# Substitutions in a nanobody directed at an Alteromonas outer membrane beta-barrel protein

The starting design was a nanobody (VHH) of 124 residues with no well-defined position on its target, an outer membrane beta-barrel protein from Alteromonas. Nothing was measured in the laboratory: all structures and all effects on binding were computed.

Target sequence: MLVATLSIKQFENTPEGVPIRDSEAAAVRSDLFYFFEGEDFFQIALKYQNENAQNNVFDYTGIGMDLAYTYPLAVFSKPLKLTVAYQLDVRDYASEQDGGIGREDDRHVVEMSADYAIHNNVDIKLSTQYGDFASSVDGANYQETIAELGINVHF

Starting nanobody sequence: QVQLQQSGGGLVQAGGSLRLSCAASGREFQISSIGWFRQAPGKEREFVGGITGVGDTTTYADSVRGRFTISRDDAKATVYLQMNSLKPEDTAVYYCATALGEIDLDDEDDYDIWGQGTQVTVSS

Backbone model:
Amino acid sequence: MLVATLSIKQFENTPEGVPIRDSEAAAVRSDLFYFFEGEDFFQIALKYQNENAQNNVFDYTGIGMDLAYTYPLAVFSKPLKLTVAYQLDVRDYASEQDGGIGREDDRHVVEMSADYAIHNNVDIKLSTQYGDFASSVDGANYQETIAELGINVHF
Amino acid sequence: QVQLQQSGGGLVQAGGSLRLSCAASGREFQISSIGWFRQAPGKEREFVGGITGVGDTTTYADSVRGRFTISRDDAKATVYLQMNSLKPEDTAVYYCATALGEIDLDDEDDYDIWGQGTQVTVSS
């Protein structure tokens, strides 16, 4: 089974004592979901964003791609959901010729997670992600690894 | 297409608890984001809380944070709103709403399908 979605949004940000830039943004996201017969599914998303500030310094165009595969199964007769995901986001700032900062940033993230309903009212989620942030600005590159354990109790 | 069935409302004393249910149909439930909204008499409908389709991330309005909990049961295709420490100010018609994929959970215009509404009345 194939499902497609499309989202188009426009935002205006007006500063009211918050440390954010005054800007307008437009964002488009399109997703494609493919469901296999075993209830597992695959997701592809394409993302586009353009943000314009009043003074051009931080204007940018962003493009991105999300990939995910989710595999639901039963372990000891309780649901387990496994997900592996990859995210690519590229951001191009306005050139210095146009009054911008002339910067390009690339972000790559791989995530793996497991969500297990260990009890009728208790879920355990384990996730790990590895991120690689690259920039055209010297010294702004970094890598990070995050591991998280979550416990959700619901009555 | 996804359809929503709500249940679990009613009358309760202040300080009490209720659980609302929002049951969906269809295989697409696994990728559906679900939001809860409420409307008190003479007021605009407001966001209560929501849960994302992929990732199961929850978000709550400040007025209910710490008292309300949203959970998802994929096997029953159902989202629950557990309401604890209820106050008379929580009296409203509660709606669940859904959309496919990733949305802004607190933006009611992002939701495609709305449940019928369930009355919750909290007496003092």
């Amino acid at each position: 089974m194939l499902v497609a979605t499309l989202s188009i949004k426009q935002f205006e940000n007006t500063p009211e004592g918050v440390p954010i830039r005054d800007s307008e943004a437009a964002a488009v996201r399109s997703d494609l979901f493919y469901f296999f017969e075993g209830e597992d599914f695959f997701q592809i998303a394409l993302k586009y964003q353009n943000e314009n500030a009043q003074n051009n310094v931080f204007d940018y165009t962003g493009i991105g791609m999300d990939l995910a595969y989710t595999y639901p199964l039963a372990v000891f007769s309780k649901p387990l959901k496994l997900t592996v995901a990859y995210q690519l986001d590229v951001r191009d700032y306005a050139s210095e010729q146009d009054g911008g900062i002339g910067r390009e940033d690339d972000r790559h993230v791989v995530e793996m997670s497991a969500d297990y309903a260990i009890h009728n009212n208790v879920d355990i989620k384990l996730s790990t992600q590895y991120g690689d942030f690259a920039s055209s600005v010297d010294g702004a590159n970094y890598q990070e690894t995050i591991a998280e354990l979550g416990i959700n109790v619901h009555f | 297409q996804v359809q929503l069935q709500q249940s679990g409302g009613g009358l309760v004393q202040a300080g009490g608890s209720l659980r609302l249910s929002c049951a969906a149909s269809g295989r697409e439930f696994q990728i559906s984001s679900i939001g809860w909204f409420r409307q008190a008499p003479g007021k605009e409908r407001e966001f209560v809380g929501g849960i994302t389709g992929v990732g199961d991330t929850t978000t709550y309005a400040d007025s209910v944070r710490g008292r309300f909990t949203i959970s998802r049961d994929d096997a029953k295709a159902t989202v629950y709103l557990q309401m604890n420490s209820l106050k008379p100010e929580d009296t409203a018609v509660y709606y669940c709403a859904t959309a496919l994929g990733e949305i802004d959970l607190d933006d009611e215009d992002d939701y495609d399908i709305w449940g019928q509404g369930t009355q919750v009345t909290v007496s003092s």

Residues were numbered sequentially along each chain, not by an antibody scheme. All substitutions were in the nanobody's three binding loops, CDR1, CDR2 and CDR3, and each step was built on and compared with the best design so far.

1. R27H and E28W, made together in CDR1, left predicted affinity essentially unchanged. They replaced a positive and a negative side chain with a mostly neutral imidazole and a large indole. The nanobody could not be placed reliably on the target before or after the change, so no contacts could be assigned to either position. The starting design was kept.

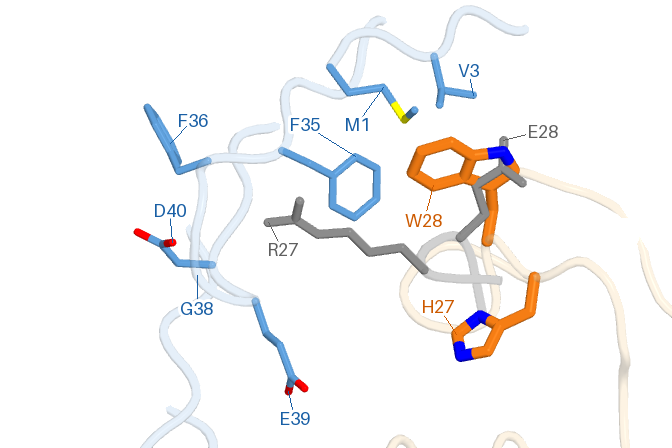
R27H and E28W with target residues including Met1, Val3, Phe35 and Glu39; in the close-ups, old side chains are gray, new ones orange and target residues blue. The close-ups each come from a single predicted structure, whose polar contacts are dashed; the description keeps to bonds found in a majority of the models.

2. With Q30I in CDR1 and G55Q in CDR2, the modelled interaction got weaker. The first exchanged a polar amide for a branched hydrocarbon, and the second put a side chain on a flexible glycine. The binding position remained uncertain, leaving no contacts to show which substitution was responsible. Neither was carried forward.

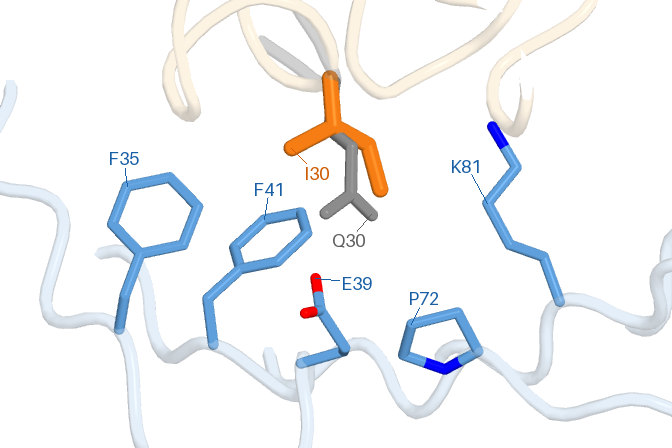
Q30I with target residues Phe35, Glu39, Phe41, Pro72 and Lys81.

3. D56V in CDR2 and D104N in CDR3 were together predicted to impair binding. Each removed a negative charge, one in favor of a hydrophobic side chain and the other in favor of an amide of similar shape. Like the starting design, the variant lacked a defined interface, so the loss went unexplained and the pair was dropped.

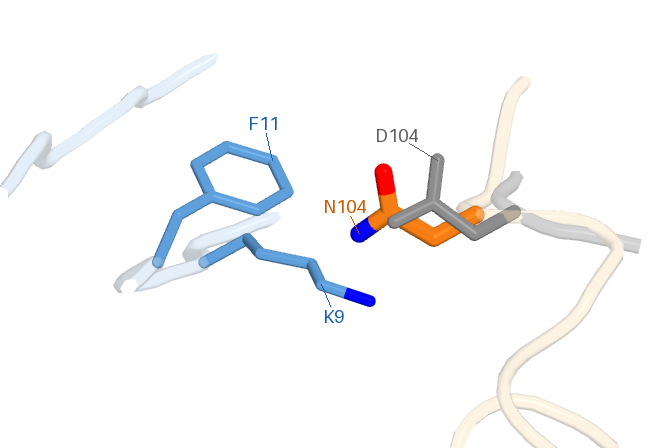
D104N with target residues Lys9 and Phe11.

4. E28Q alone decreased predicted affinity. Glutamine preserved the length and polarity of this CDR1 side chain while removing its charge, so neutralizing position 28 was not in itself helpful in the starting design. There were no dependable contacts to suggest why, and Glu28 stayed.

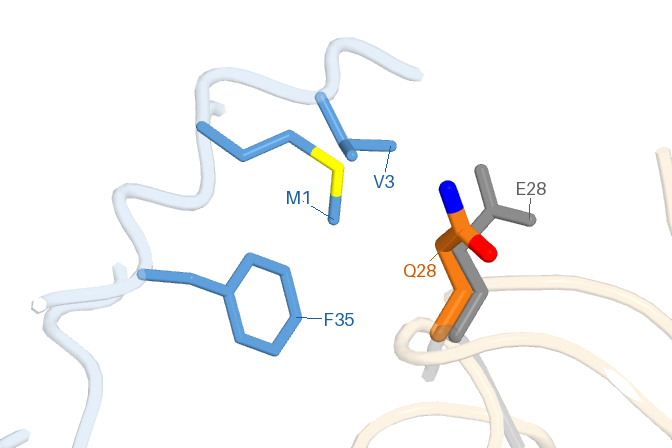
E28Q with target residues Met1, Val3 and Phe35.

5. D110N in CDR3 weakened the modelled interaction. This was another conversion of an acid to its amide, which can still form hydrogen bonds but cannot form a salt bridge. With the nanobody's placement unresolved, the loss could not be traced to a particular partner on the target. Asp110 was retained.

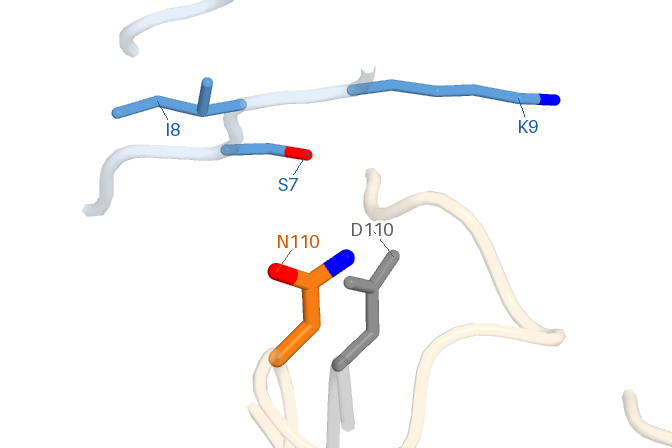
D110N with target residues Ser7, Ile8 and Lys9.

6. G101V, also in CDR3, was predicted to impair binding. Valine adds bulk close to the main chain and excludes backbone angles open to glycine, so the loop may have needed a small or flexible residue here. No reliable contacts were available to check that inference. The starting design remained the best design so far.

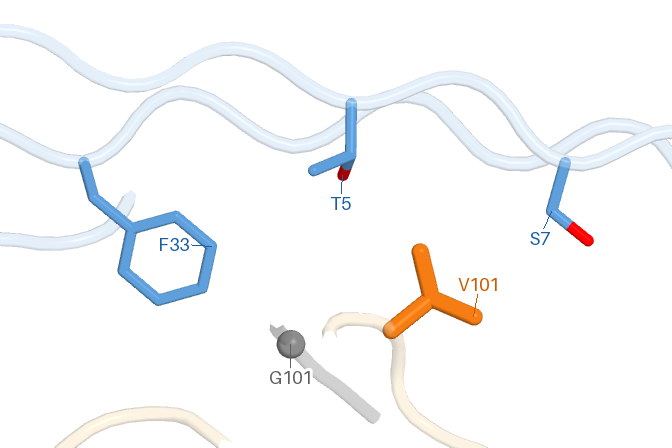
G101V with target residues Thr5, Ser7 and Phe33.

7. With D56G in CDR2 and E102G in CDR3, predicted affinity increased. The nanobody now took up a defined position against the strands of the barrel. The backbone of its Gly56 hydrogen-bonded to target Lys125, and that of its Gly102 to target Arg29 and Asp31. Because these contacts used the main chain, removing the side chains plausibly let both loops lie closer to the target. The loss of Glu102 may also have relieved repulsion from target Asp31. Neither substitution was tested alone, so the gain belonged to the pair, and both were carried forward.

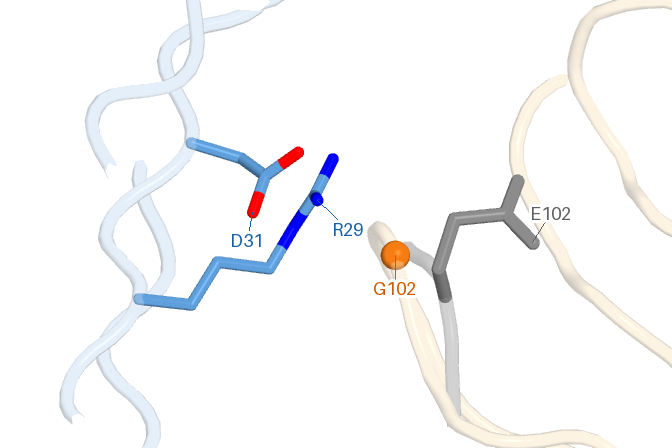
E102G with target residues Arg29 and Asp31.

8. Q30D in CDR1 made the modelled interaction much weaker. The nanobody's Gln30 had only grazed target Glu39 and Phe41, yet with aspartate there the design no longer had a clear binding position. A likely reason was that a carboxylate suited neither neighbor, being repelled by the glutamate and poorly solvated beside the aromatic ring. Gln30 was kept.

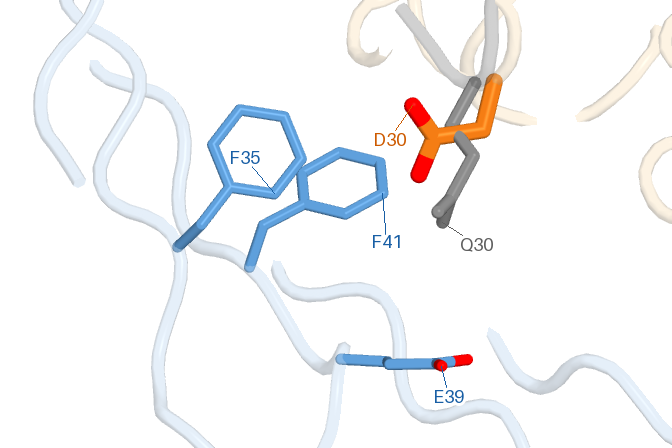
Q30D, superimposed on the earlier design's pose, with target residues Phe35, Glu39 and Phe41.

9. After L100S in CDR3, predicted affinity decreased sharply. The nanobody's Leu100 had rested against target Thr5, whereas the serine variant could not be placed with any certainty. A short, polar side chain probably could not cover the same surface, although leucine may also have supported the shape of the loop. The substitution was discarded.

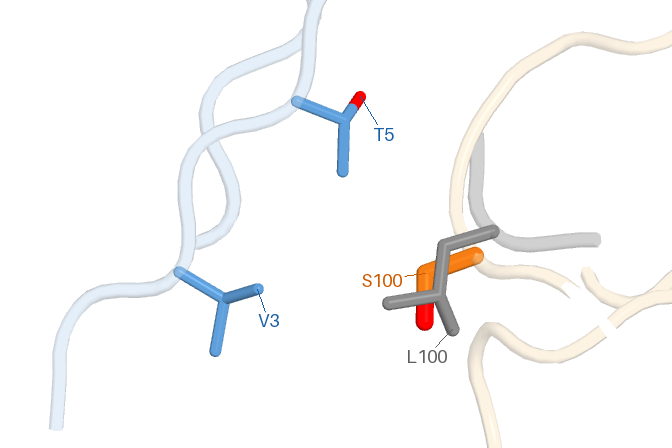
L100S with target residues Val3 and Thr5.

10. G101L and D107Y, both in CDR3, were predicted to impair binding severely. In the best design so far, Gly101 lay in light contact with target Thr5, Asp31 and Phe33, and Asp107 formed a salt bridge with target Lys9. The variant had no settled interface. Leucine may have crowded a place where the loop ran close to the barrel, consistent with the result for valine in step 6, while tyrosine gave up the charge needed for the salt bridge. The two effects could not be separated, and both substitutions were rejected.

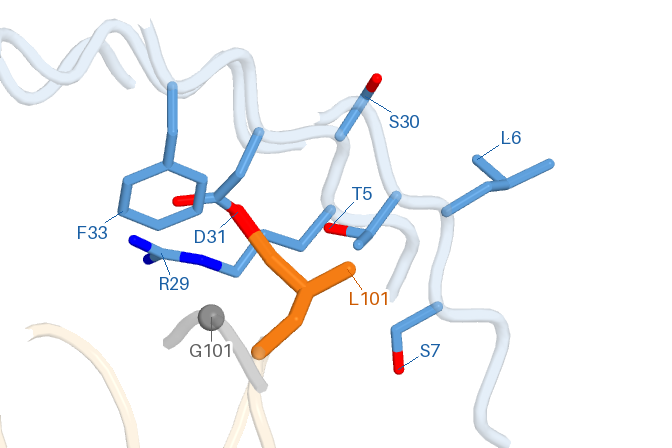
G101L with target residues including Thr5, Ser7, Arg29, Asp31 and Phe33.

11. E28L in CDR1 strengthened the modelled interaction. Glutamate had only brushed target Val3, but leucine packed against it, and the nanobody's Gln30 now also settled onto target Phe41. This part of the barrel presented nonpolar side chains, which a hydrocarbon can cover without the cost of stripping water from a charge. Hydrophobic character and a suitable size may both have mattered, since neither glutamine nor tryptophan had helped here. Those were tested in the starting design, however, and tryptophan only alongside R27H. Leu28 joined Gly56 and Gly102 in the best design so far.

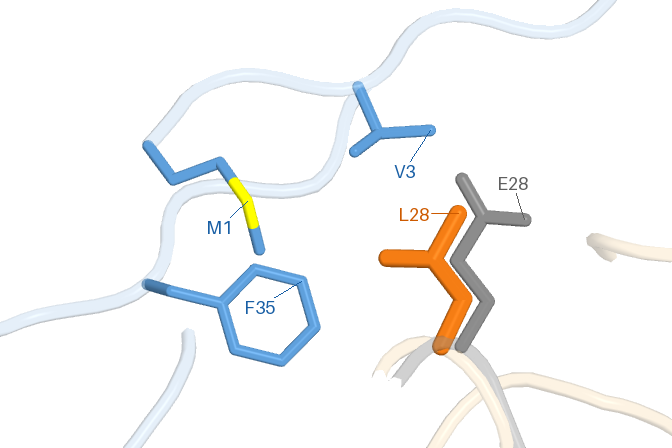
E28L with target residues Met1, Val3 and Phe35.

12. I31F in CDR1 combined with G102N in CDR3 caused a large decrease in predicted affinity. The nanobody's Ile31 had nestled among target Phe33, Phe35 and Phe41, and its Gly102 backbone had hydrogen-bonded to target Asp31. No dependable arrangement remained after the change. Phenylalanine, though hydrophobic, may have been too large for the space among the aromatic rings, and asparagine may have hindered the close approach of the CDR3 backbone. Either could have caused the loss, and neither was kept.

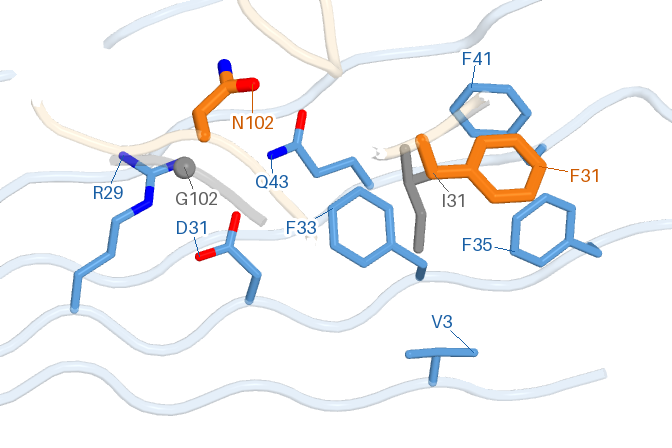
I31F and G102N, superimposed on the earlier design's pose, with target residues including Arg29, Asp31, Phe33, Phe35 and Phe41.

13. When Q30I in CDR1 was paired with G53K in CDR2, the modelled interaction got far weaker. The nanobody's Gln30 had lain against target Phe41, and its Gly53 had just reached target Lys81; the variant's position was uncertain. Lysine at 53 would have brought bulk and a positive charge near that target lysine. Isoleucine at 30 had also been part of the unfavorable pair in step 2, but was isolated in neither case. The design from step 11 was retained.

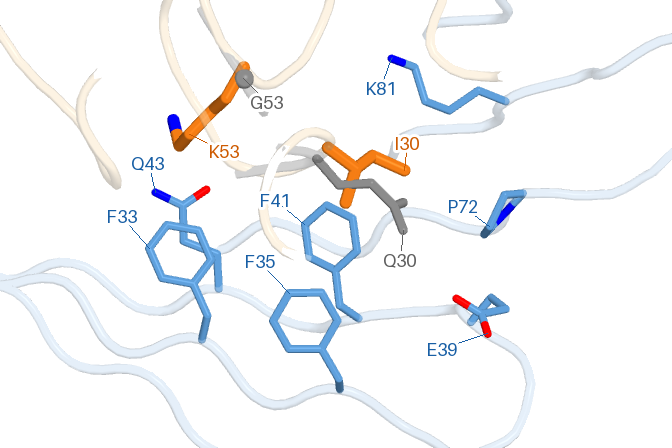
Q30I and G53K with target residues including Phe35, Glu39, Phe41 and Lys81.

14. G55R and G56A in CDR2, together with D107F and D110S in CDR3, were predicted to improve binding. Arg55 kept the backbone hydrogen bond that glycine had made to target Lys125. Its long side chain also lay across target Ala85 and Gln87, hydrogen-bonded to that glutamine and formed a salt bridge with target Glu111. Ala56 lost its predecessor's hydrogen bond to target Lys125 and kept only a faint contact. In CDR3, Asp107 and Asp110 had both formed salt bridges with target Lys9, against which Asp110 had also packed. Now Phe107 leaned on that lysine, whose hydrocarbon stem can suit an aromatic ring, and Ser110 merely skimmed target Ser7. The nanobody also shifted. Its framework Arg19 gained a hydrogen bond to the backbone of target Val153 and contact with target His154, and its Leu28 met target Phe35. Its Thr69 left target Asn152, and its Arg72 moved away from the like charge of target Lys81. The Arg55 contacts were a plausible source of the gain, but no single substitution could be credited. All four were carried forward.

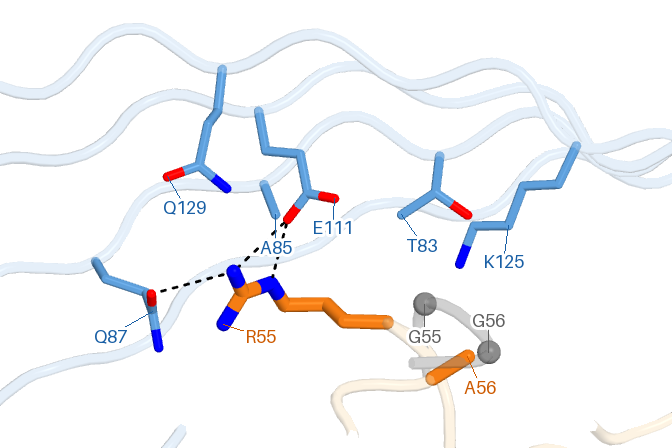
G55R and G56A with target residues including Ala85, Gln87, Glu111 and Lys125.

15. With V54I in CDR2 and L100F, I103T and F107E in CDR3, predicted affinity decreased steeply. The nanobody's Val54 had sat against target Phe41 and its Phe107 against target Lys9. Its Leu100 had made marginal contact with target Thr5, as had its Ile103 with target Ser7 and Arg29. The variant lost this defined placement. Enlarging two hydrophobic side chains while making two others polar could have disturbed the fit in several places. Glutamate at 107 might have paired with target Lys9, as aspartate once did, but any such attraction did not rescue the combination, which was dropped.

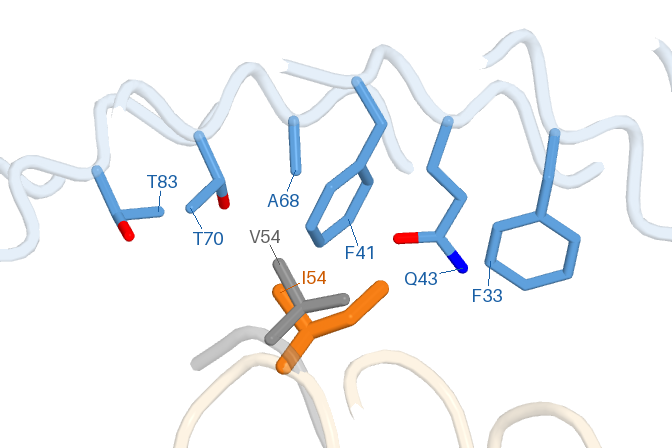
V54I with target residues including Phe33, Phe41, Gln43 and Thr70.

16. I31V in CDR1 and R55E in CDR2 greatly weakened the modelled interaction. The contacts of both positions could no longer be resolved. Valine offered one carbon fewer than isoleucine to the cluster of target Phe33, Phe35 and Phe41. Glutamate reversed the charge of a side chain that had paired with target Glu111, probably turning attraction into repulsion. The reversal was the more drastic chemical change, but its share of the loss was not established. Ile31 and Arg55 stayed.

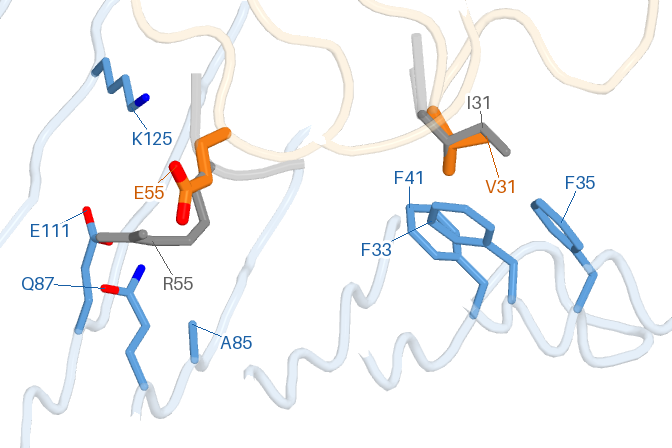
I31V and R55E with target residues including Phe33, Phe35, Phe41, Gln87 and Glu111.

17. L28H and I31F in CDR1, R55K in CDR2 and L100A in CDR3 were together predicted to impair binding heavily. The variant had no clear seat on the barrel. Histidine put a more polar group where Leu28 had met target Phe35, phenylalanine again enlarged the residue in the target's aromatic cluster, and alanine shortened a side chain that had just reached target Thr5. Lysine preserved the charge at 55 but lacked arginine's broad guanidinium group for engaging target Gln87 and Glu111. Whether lysine alone would have been tolerated remained unknown, and none of the four was adopted.

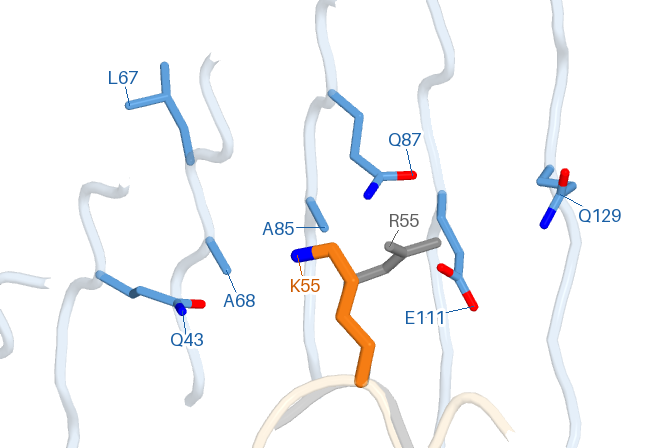
R55K, superimposed on the earlier design's pose, with target residues including Ala85, Gln87 and Glu111.

18. G53P in CDR2 increased predicted affinity. Neither the glycine nor the proline made a persistent contact with the target, so direct contacts did not explain the gain. Elsewhere, the nanobody's Ile31 gained packing against target Val3 and its Ile103 against target Ser7, while its Leu28 came away from target Phe35. Proline restricts the backbone and may have held CDR2 in a shape that seated the other loops better. The substitution was kept.

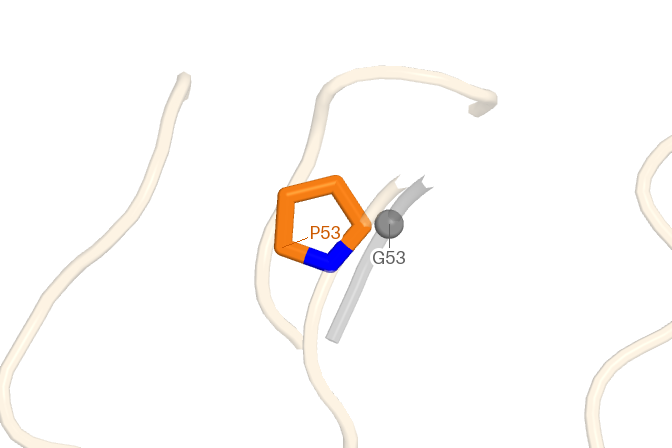
G53P, with no target residue near enough to be drawn.

The design from step 18 was the best overall. It carried E28L, G53P, G55R, D56A, E102G, D107F and D110S relative to the start. Its modelled interaction was far stronger than that of the starting design, and its interface was predicted with confidence.

Final nanobody sequence: QVQLQQSGGGLVQAGGSLRLSCAASGRLFQISSIGWFRQAPGKEREFVGGITPVRATTTYADSVRGRFTISRDDAKATVYLQMNSLKPEDTAVYYCATALGGIDLDFEDSYDIWGQGTQVTVSS

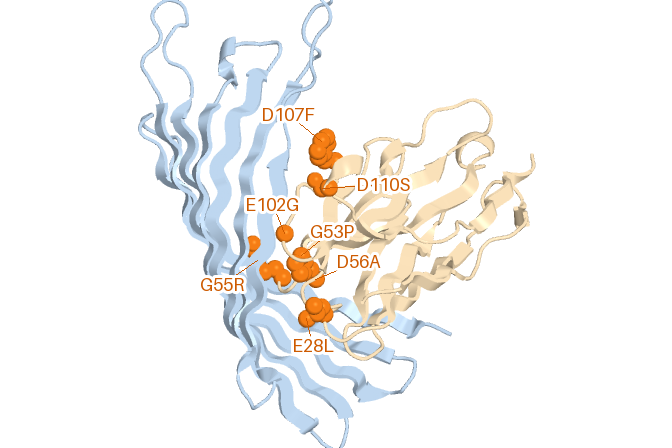
The whole final complex, with the target in pale blue, the nanobody in pale orange and the side chains that differ from the start as orange spheres.

Overall, the predictions favored a binder that lay across the barrel's strands and covered their nonpolar patch with side chains of moderate size. The nanobody's Ile31 packed among target Val3, Phe33, Phe35 and Phe41, and its Gln30 and Val54 flanked target Phe41. Leucine was preferred to glutamate at nanobody position 28 and to serine at 100, although neither leucine was a main contact in the final complex.

Around that patch, the predictions favored matching the target's polar residues. The nanobody's long, positive Arg55 engaged target Gln87 and Glu111, and its Gly102 offered a bare backbone to target Asp31. Its Ile103 rested on target Ser7, while its Asp104, Asp106 and Phe107 surrounded target Lys9 with acidic and aromatic groups, Asp106 forming the salt bridge. Proline at 53 appeared to help indirectly. The nanobody framework, which was never varied, also took part: Arg19 hydrogen-bonded to target Asn152 and Val153, Asp74 paired with target Lys81, Lys76 bonded to the backbone of target Asn120, and Lys76 and Tyr80 lay against target His154. Framework Asp73 remained close to the like charge of target Asp123.

The changes most clearly disfavored by the predictions, each tested alone, were aspartate at nanobody position 30, serine at 100 and, less severely and in the starting design, valine at 101. Evidence from combined substitutions was less certain, but argued against resizing Ile31, replacing Arg55, placing lysine at 53 or restoring a side chain at 102.